Student: Which surface of the target, a DUF192 domain-containing protein from Alphaproteobacteria, does this antibody Fv cover?

The target sequence is MQRVAVAFVVMLTASLSATAAEVQPLEIVTKSGVHVFSVEMAKTEQERATGLMYRKELAEGRGMLFDFSPEQQVSMWMKNTFIPLDMIFIRSDGRILRIAENTEPHSEKIISSGGLAKGVLEVIGGTARKYGIQAGDRVAHPLFGTR

The starting antibody is VH: EVQLVESGGGLVQPGGSLRLSCAASGFTLSFYWMNWVRQAPGKGLEWVGEIKNKEDGYTTHYAESVKGRFTISRDDSKNSLYLQMNSLKTEDTAVYYCARMTHIVGRVIGELGSLDPWGQGTTVTVSS VL: DIVMTQTPLSLSVTPGQPASISCKSSQSLVNKHGFTLLNWVLQKPGQSPQRLIYEVSNRFSGVPDRFSGSGSGTDFTLKISRVEAEDVGVYYCMQSLEPPTFGQGTKLEIK

The predicted pose of the binder on its target:
């Protein structure tokens, strides 16, 4: 019984490894200090379309960075998204344009950047309040040319 | 580099048939509803028909002027859209454009309900 | 079918002067999500149609800010604050609440 279970788990993890998203460090410089995140990248149309849909949890310090190059107006929603998220809209120079805090799971209410954004960072809801992250703060990541 | 390119236009006699193709690149065709729009010489734009995406079952709708004569199809694995035109009439003479309908793709709301991009068009002439 | 009616059908404008194009729909263009599915399309001489404005007032990337859209319900307007030579062409409003229908077009010329 245990030997068959171990073989099944190994085969499952090899399959999941073949589809795992790229993870990168990202830093946010705030008045309270520098906060570091490990983010999955959503670079392709399919990766952005899925986003964090169907996830049952997202650990503190983890997130997803959506690549919307070139800079454009971005609108998103929480359809098929089970966890509350902070959506952080980021300009091409790495400055935070807008934060939509504690977005409601499953909501089909549209959330817009309110200007041109090159990226969207999604983290677990309440993160921006906890770390004092606000509009105008600097995001350090290669996408913005800031690291 | 989202792009659409039409081909297959030409001269055909009334009652004849012609098949147009539209090659897509730079985007995932299976996510999008696709349209054919035509423009008769010196006239405005006229919608011809649509084919919905994979999620919406590839269903089609047609303008009354072409219903029963024109058939839209797609092959998402080849990034291609087609327009089969049968029983052609002189009033079908036009430049034919393919165009992508922008809409919601999963978590992302695009430029909802607009046609973008448009192809460069292919000319169909129906004349005796 | 939703009928889209444009006025005027032809417009001749001195460079640097404003232009305004009206579009009326036969019914409301608001979908179930609250979007108003009214678009503007430009066809320059000898070119295929190109995107201009979506959802009443939103410019596509690369569209100059001298173009603005407005309106609500069934009445919509496209304005050009200062017409330039590159703005010549035919302007169409289009609805996409149902299978797309276009206005008749407004030809913009420089005089």
């Amino acid at each position: 019984m245990q030997r068959v279970a171990v073989a099944f788990v190994v085969m499952l993890t090899a399959s999941l490894s073949a589809t795992a998203a790229e993870v990168q460090p990202l830093e946010i410089v705030t008045k309270s200090g520098v906060h570091v995140f490990s983010v999955e990248m959503a670079k392709t149309e399919q990766e952005r379309a899925t986003g964090l849909m169907y996830r049952k949890e997202l650990a503190e310090g983890r997130g997803m960075l959506f690549d919307f190059s070139p800079e454009q107006q971005v609108s998103m929603w929480m359809k098929n998204t089970f966890i509350p998220l902070d959506m952080i809209f980021i300009r091409s120079d790495g400055r935070i344009l807008r934060i939509a805090e504690n977005t409601e799971p499953h909501s089909e209410k549209i959330i817009s950047s309110g200007g041109l954004a090159k990226g969207v960072l999604e983290v677990i809801g309440g993160t921006a309040r906890k770390y004092g992250i606000q509009a105008g703060d600097r995001v350090a990541h290669p996408l913005f040319g800031t690291r | 580099e989202v792009q659409l390119v039409e081909s297959g236009g030409g001269l055909v006699q009334p009652g004849g048939s012609l098949r147009l193709s539209c090659a897509a690149s730079g985007f995932t065709l299976s996510f999008y509803w696709m349209n054919w729009v035509r423009q008769a010489p010196g006239k405005g734009l006229e919608w011809v028909g649509e084919i919905k995406n994979k999620e919406d079952g590839y269903t089609t709708h047609y303008a009354e002027s072409v219903k029963g004569r024109f058939t839209i199809s797609r092959d998402d694995s080849k990034n291609s859209l087609y327009l089969q035109m049968n029983s052609l009439k002189t009033e079908d003479t036009a430049v034919y454009y393919c165009a992508r309908m922008t809409h919601i793709v999963g978590r992302v709301i695009g430029e909802l309900g607009s046609l973008d991009p448009w192809g460069q068009g292919t000319t169909v002439t129906v004349s005796s | 079918d939703i009928v889209m009616t444009q006025t005027p059908l032809s417009l001749s404008v001195t460079p640097g002067q404003p232009a305004s194009i009206s579009c009326k729909s036969s019914q409301s263009l608001v979908n179930k999500h609250g979007f108003t599915l009214l678009n503007w399309v430009l066809q320059k001489p000898g070119q295929s149609p190109q995107r201009l404005i979506y959802e009443v007032s939103n410019r596509f990337s690369g569209v100059p800010d001298r173009f603005s859209g407005s309106g609500s319900g069934t009445d919509f307007t496209l304005k050009i604050s200062r017409v330039e030579a590159e703005d010549v062409g035919v302007y169409y409003c289009m609805q996409s609440l149902e299978p797309p229908t276009f206005g008749q077009g407004t030809k913009l010329e420089i005089k």

Tutor: It covers a helix bearing Glu45, Arg48 and Ala49, a loop stretch around Trp77, and nearby residues including Phe68, Ile110 and Glu122. Heavy-chain CDR1 meets the helix, CDR-H3 makes most of the other contacts, and light-chain CDR1 touches Trp77 and Ile110. Antibody residues carry H: or L: for the heavy or light chain, target residues have no prefix, and numbering is sequential along each chain. All structures and binding outcomes here are predictions, with no measurements behind them.

Student: In which direction does H:p.Glu55Asp/H:p.Ile104Gly push predicted binding?

Tutor: Downward, so the starting design remains the baseline. H:Ile104 in CDR-H3 rests against Trp77, and glycine has no side chain to keep that contact. In CDR-H2, neither H:Glu55 nor the shorter aspartate holds the target steadily here. Lost hydrophobic packing is a plausible cause, but two residues change and the pose shifts too.

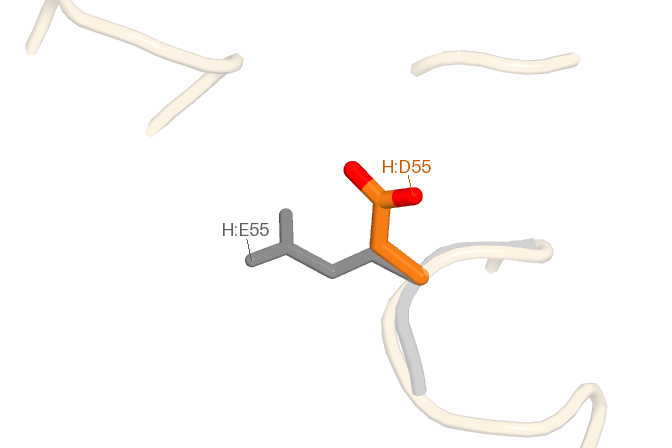
H:p.Glu55Asp is shown with the old binder laid onto the new pose, the old side chain gray and the new orange, with no target residue (blue in other close-ups) near enough to draw. Dashes in these pictures mark polar contacts in a single prediction; some don't hold up in repeat predictions, and the text doesn't count them.

Student: Rate H:p.Gly110Leu/H:p.Glu111Tyr: helps, hurts, or neutral?

Tutor: It helps predicted binding, and this mutant becomes the baseline. Neither original CDR-H3 residue has a lasting contact. Now H:Leu110 nestles against Phe68, Gln72 and Val74, while H:Tyr111 lies against Gln72 and hydrogen-bonds to it. The pose shifts, with L:His33 reaching Ile110 and H:Ile109 leaving Trp77. Leucine suits a largely nonpolar patch and tyrosine offers both a ring and a polar group, so either or both may contribute.

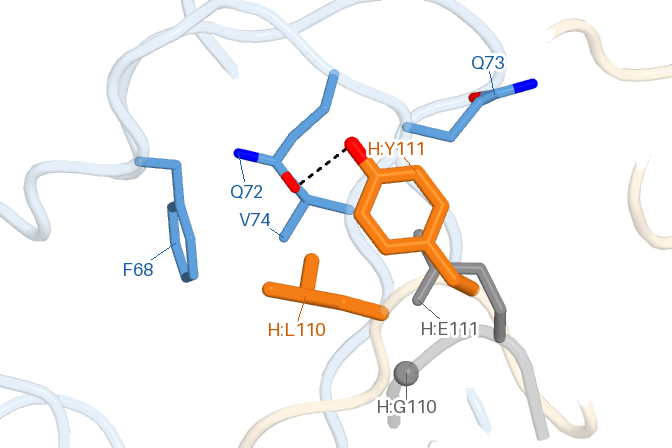
H:p.Gly110Leu/H:p.Glu111Tyr is shown with target Phe68, Gln72, Gln73 and Val74.

Student: Tell me whether H:p.Tyr111Val/L:p.Tyr54Lys gains or loses predicted affinity.

Tutor: It is predicted to lose a great deal. Valine at H:111 keeps neither the hydrogen bond nor the packing with Gln72. The framework residue L:Tyr54 only grazes Gln73, and lysine there finds no steady partner. H:Ile109 regains Trp77, which does not make up the difference. Losing Gln72 is the most visible explanation, though the light-chain substitution may also cost something.

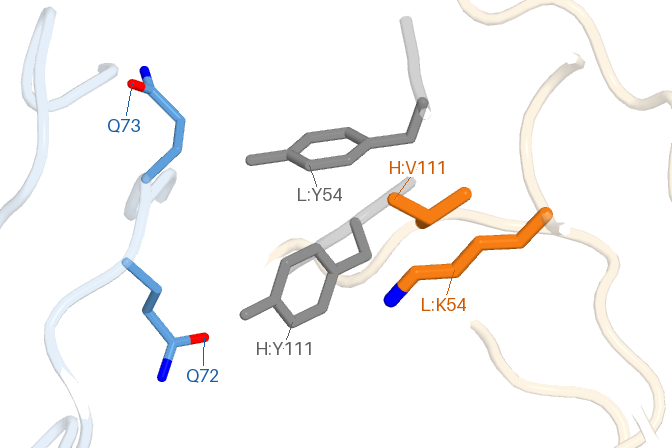
H:p.Tyr111Val/L:p.Tyr54Lys is shown with target Gln72 and Gln73.

Student: True or false: H:p.Tyr32Asn is predicted to bind less tightly than the baseline.

Tutor: True, its modelled binding is weaker. H:Tyr32 in CDR-H1 both presses against Glu45 and hydrogen-bonds to it, whereas asparagine hardly reaches it. Asparagine can donate hydrogen bonds too, so this single substitution suggests that tyrosine's length and broad ring are what matter.

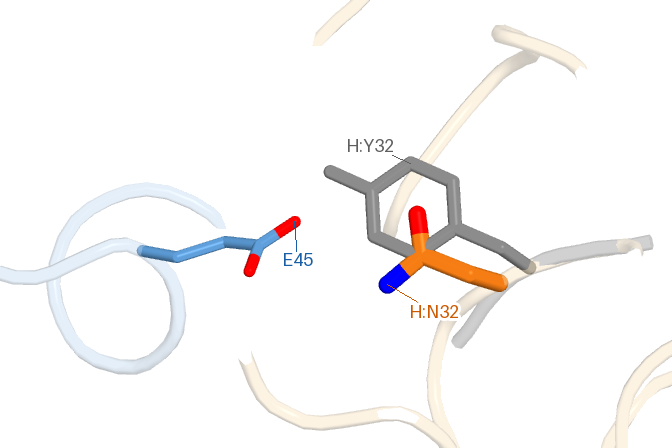
H:p.Tyr32Asn is shown with target Glu45.

Student: Does H:p.Gly106Ser/H:p.Tyr111Leu compromise binding relative to the baseline?

Tutor: Yes, severely, according to the prediction. In the baseline, the H:Gly106 backbone hydrogen-bonds to Trp77 and H:Tyr111 engages Gln72. The mutant cannot be placed reliably on the target, so its contacts are unknown. On general grounds, serine could crowd or restrict the loop, and leucine lacks tyrosine's hydroxyl, but neither explanation is isolated.

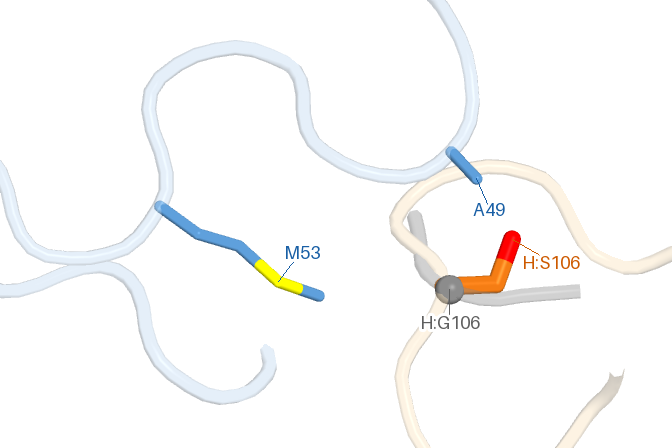
H:p.Gly106Ser is shown with target Ala49 and Met53.

Student: Assess whether H:p.Leu110Val/L:p.Phe35Gly is likely to gain or lose affinity.

Tutor: It is expected to lose heavily. The shorter valine gives up leucine's contacts with Phe68, Gln72 and Val74, and neighbouring H:Tyr111 lets go of Gln72. In CDR-L1, glycine removes the ring that L:Phe35 sets against target Ile110. Two separate patches of packing disappear together, and their shares of the damage cannot be separated.

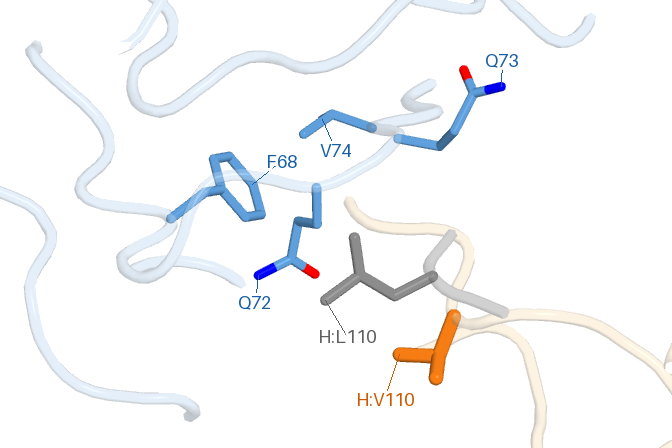
H:p.Leu110Val is shown with target Phe68, Gln72, Gln73 and Val74.

Student: Which way does H:p.Arg107Phe/L:p.Phe35Ile push computed binding?

Tutor: Sharply downward. H:Arg107 in CDR-H3 lies against Ala49, Met53 and Met76, hydrogen-bonds to Thr81 and the Trp77 backbone, and forms a salt bridge with Glu122. Phenylalanine keeps the backbone-to-backbone bonds with Ala49 and Trp77 and packs widely, but it puts an uncharged ring against Glu122 and loses the side-chain polar bonds. H:Ile109 also trades Met76 for Trp77. Since L:Ile35 still touches Ile110, the missing arginine is the likelier cause, though that is an inference.

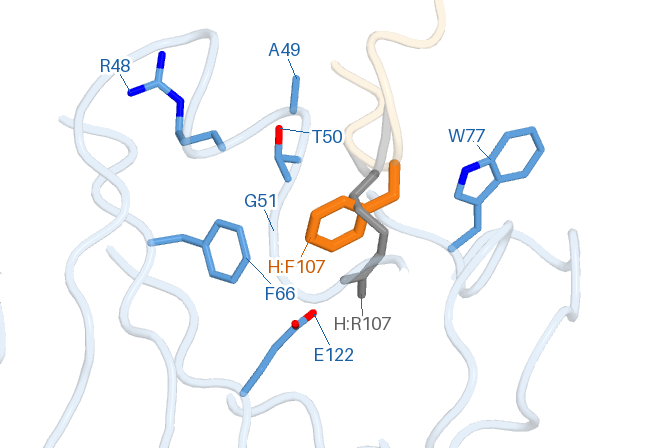
H:p.Arg107Phe is shown with target residues including Ala49, Gly51, Phe66, Trp77 and Glu122.

Student: How would you rate H:p.Arg107Tyr/H:p.Val108Gly: helpful, harmful, or neutral?

Tutor: Very harmful to predicted binding. It removes both the arginine that pairs with Glu122 and the valine that sits against Arg48 and Phe68. No trustworthy arrangement of the complex emerges, so I cannot say what the replacements touch. Lost charge, lost packing and a floppier loop are all possible reasons.

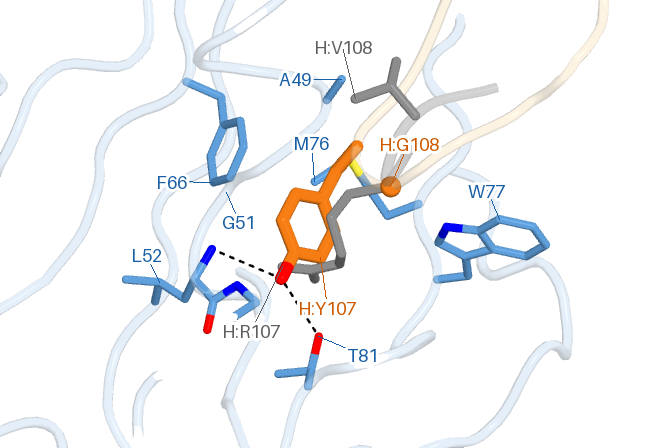
H:p.Arg107Tyr/H:p.Val108Gly is shown with target residues including Ala49, Met53, Phe66, Met76, Trp77 and Thr81.

Student: Tell me whether H:p.Ile104Tyr gains or loses affinity for the target.

Tutor: It loses predicted affinity. Like isoleucine, tyrosine leans on Trp77, and it adds a hydrogen bond to Lys79. Elsewhere, H:Ile109 picks up Trp77 while H:Tyr111 stops packing against Gln72. The contacts do not clearly explain the decline; perhaps the larger ring disturbs the rest of the loop. An extra hydrogen bond need not improve a design.

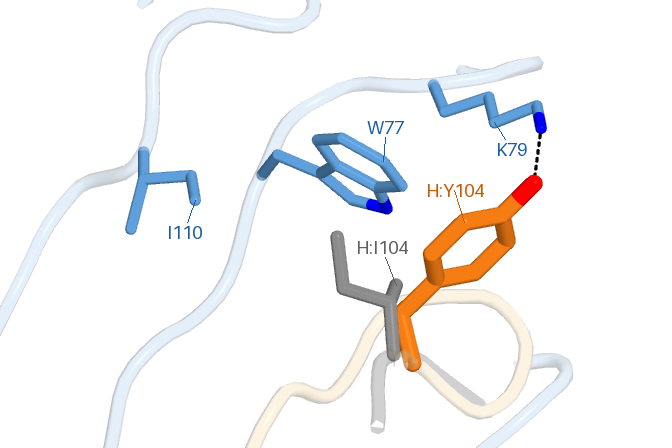
H:p.Ile104Tyr is shown with target Trp77, Lys79 and Ile110.

Student: True or false: the H:p.Arg107Gln mutant binds less tightly than the baseline in the prediction.

Tutor: True, it is computed to bind less tightly. Glutamine preserves the backbone pairing and the contacts with both methionines, and it hydrogen-bonds to Glu122 and the Leu52 backbone. H:Val108 also gains Met76. However, the salt bridge, the Thr81 bond, the additional bond to the Trp77 backbone and the Ala49 packing are gone. A neutral amide appears to replace only part of what the longer, charged arginine supplies.

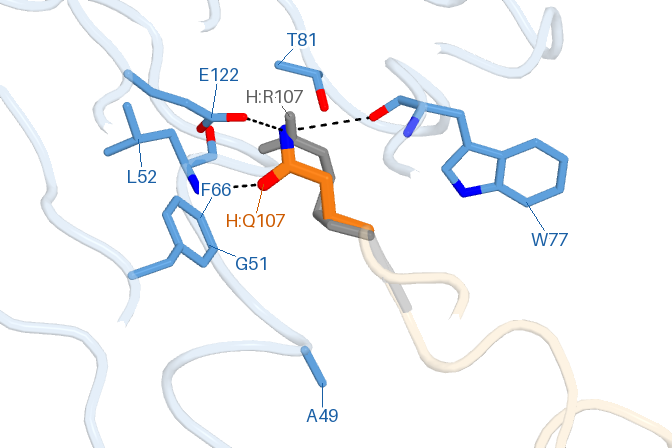
H:p.Arg107Gln is shown with target residues including Ala49, Leu52, Trp77, Thr81 and Glu122.

Student: Does H:p.His103Asn/H:p.Leu112Ile compromise binding relative to the baseline?

Tutor: No, it is a predicted improvement, and both substitutions join the baseline. Neither CDR-H3 position touches the target consistently, before or after, although L:His33 gains packing against Trp77. The effect may come indirectly through loop shape, and neither substitution can be credited alone.

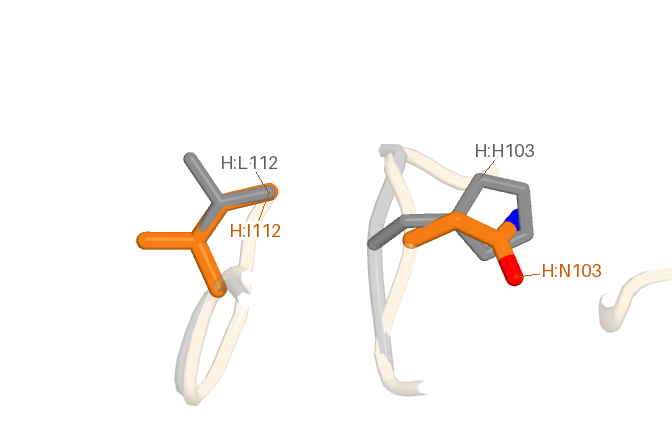
H:p.His103Asn/H:p.Leu112Ile is shown with no target residue close enough to draw.

Student: Assess whether H:p.Arg107Tyr/H:p.Ile109Tyr is likely to gain or lose affinity.

Tutor: A large loss is expected. H:Tyr107 packs extensively and hydrogen-bonds to Glu122, but cannot reproduce arginine's salt bridge. H:Tyr109 keeps the backbone bond to Ser75 while losing isoleucine's packing against Ser75, Met76 and Ile110. H:Val108 gains Phe66 and Met76, but H:Tyr111 loses its hydrogen bond to Gln72. Backbone pairing apparently is not enough without suitable side chains.

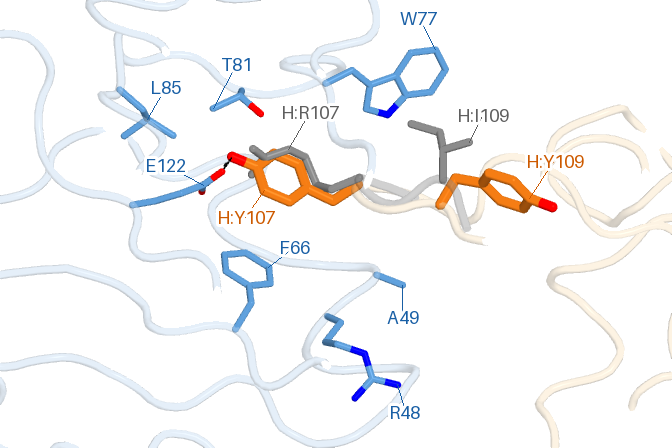
H:p.Arg107Tyr/H:p.Ile109Tyr is shown with target residues including Ala49, Phe66, Trp77, Thr81 and Glu122.

Student: In which direction does H:p.Val108Gly/H:p.Tyr111Trp move modelled binding?

Tutor: Far downward. Where valine rests against Arg48 and Phe68, glycine merely brushes Phe68, Ser75 and Met76. Tryptophan, though aromatic, does not keep tyrosine's hold on Gln72. H:Arg107 also exchanges packing against Met76 and Trp77 for Phe66, and H:Leu110 loses Val74, suggesting that the pair unsettles this whole stretch.

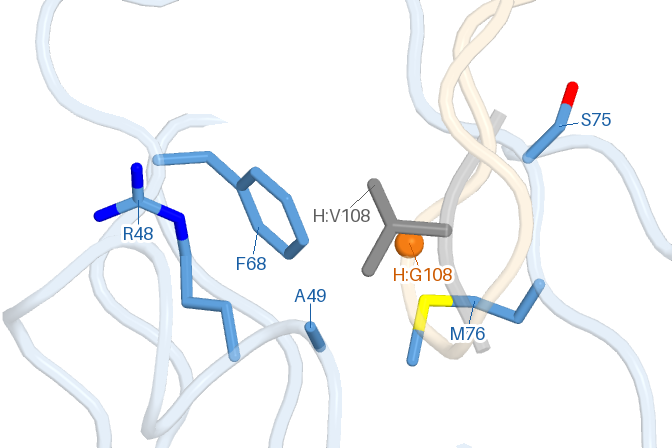
H:p.Val108Gly is shown with target Arg48, Ala49, Phe68, Ser75 and Met76.

Student: Rate H:p.Thr102His: helps, hurts, or neutral?

Tutor: It helps predicted binding and is carried forward. Neither threonine nor histidine at this CDR-H3 position makes a stable contact with the target, so the contacts leave the gain unexplained.

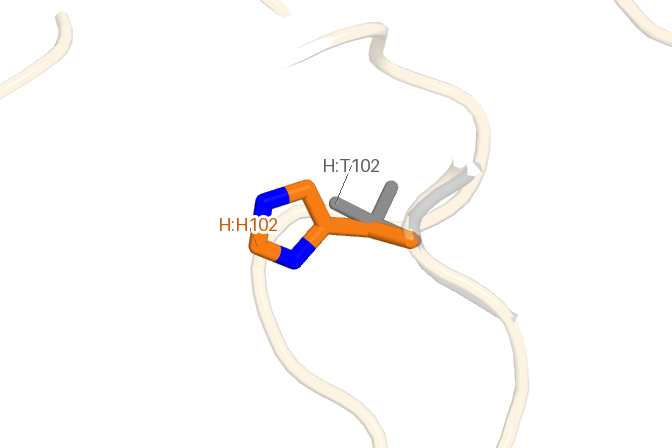
H:p.Thr102His is shown with no target residue close enough to draw.

Student: Which design comes out best overall?

Tutor: The one carrying H:p.Thr102His/H:p.His103Asn/H:p.Gly110Leu/H:p.Glu111Tyr/H:p.Leu112Ile. It is predicted to bind far better than the start, and its interface is modelled with confidence. That interface also includes a salt bridge from the unchanged H:Glu55 to Lys79.

Its sequence is VH: EVQLVESGGGLVQPGGSLRLSCAASGFTLSFYWMNWVRQAPGKGLEWVGEIKNKEDGYTTHYAESVKGRFTISRDDSKNSLYLQMNSLKTEDTAVYYCARMHNIVGRVILYIGSLDPWGQGTTVTVSS VL: DIVMTQTPLSLSVTPGQPASISCKSSQSLVNKHGFTLLNWVLQKPGQSPQRLIYEVSNRFSGVPDRFSGSGSGTDFTLKISRVEAEDVGVYYCMQSLEPPTFGQGTKLEIK

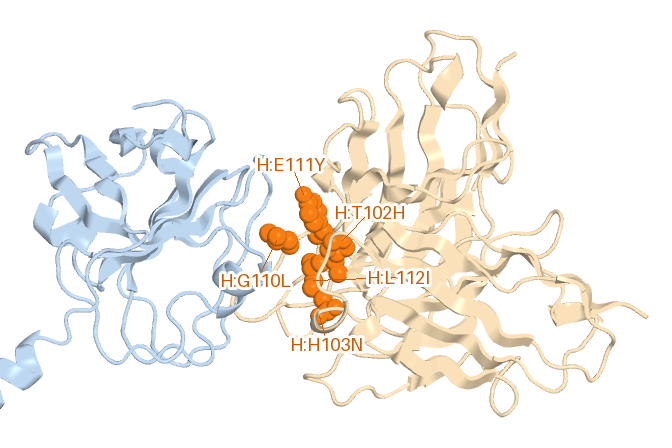
The whole final complex is shown with the target pale blue, the binder pale orange and the side chains that differ from the start as orange spheres.

Student: What does this target want from a binder?

Tutor: The predictions favor a CDR-H3 whose backbone pairs with Ala49, Ser75 and Trp77, with arginine at H:107 reaching Glu122. Around it they favor aliphatic side chains: H:Ile104 against Trp77, H:Val108 against Arg48 and Phe68, H:Ile109 against Ser75 and Met76, and H:Leu110 against Phe68 and Val74. Tyrosines at H:32 and H:111 suit the polar Glu45 and Gln72, while L:His33 and L:Phe35 cover target Ile110. Loop positions without direct contacts are worth varying too.

They disfavor replacing the arginine with a neutral residue, shortening H:Tyr32 or enlarging H:Ile104 to tyrosine. Glycine at packing positions, serine at H:106, tyrosine at H:109, valine at H:110, and valine, leucine or tryptophan at H:111 also look best avoided, although those warnings all rest on paired substitutions.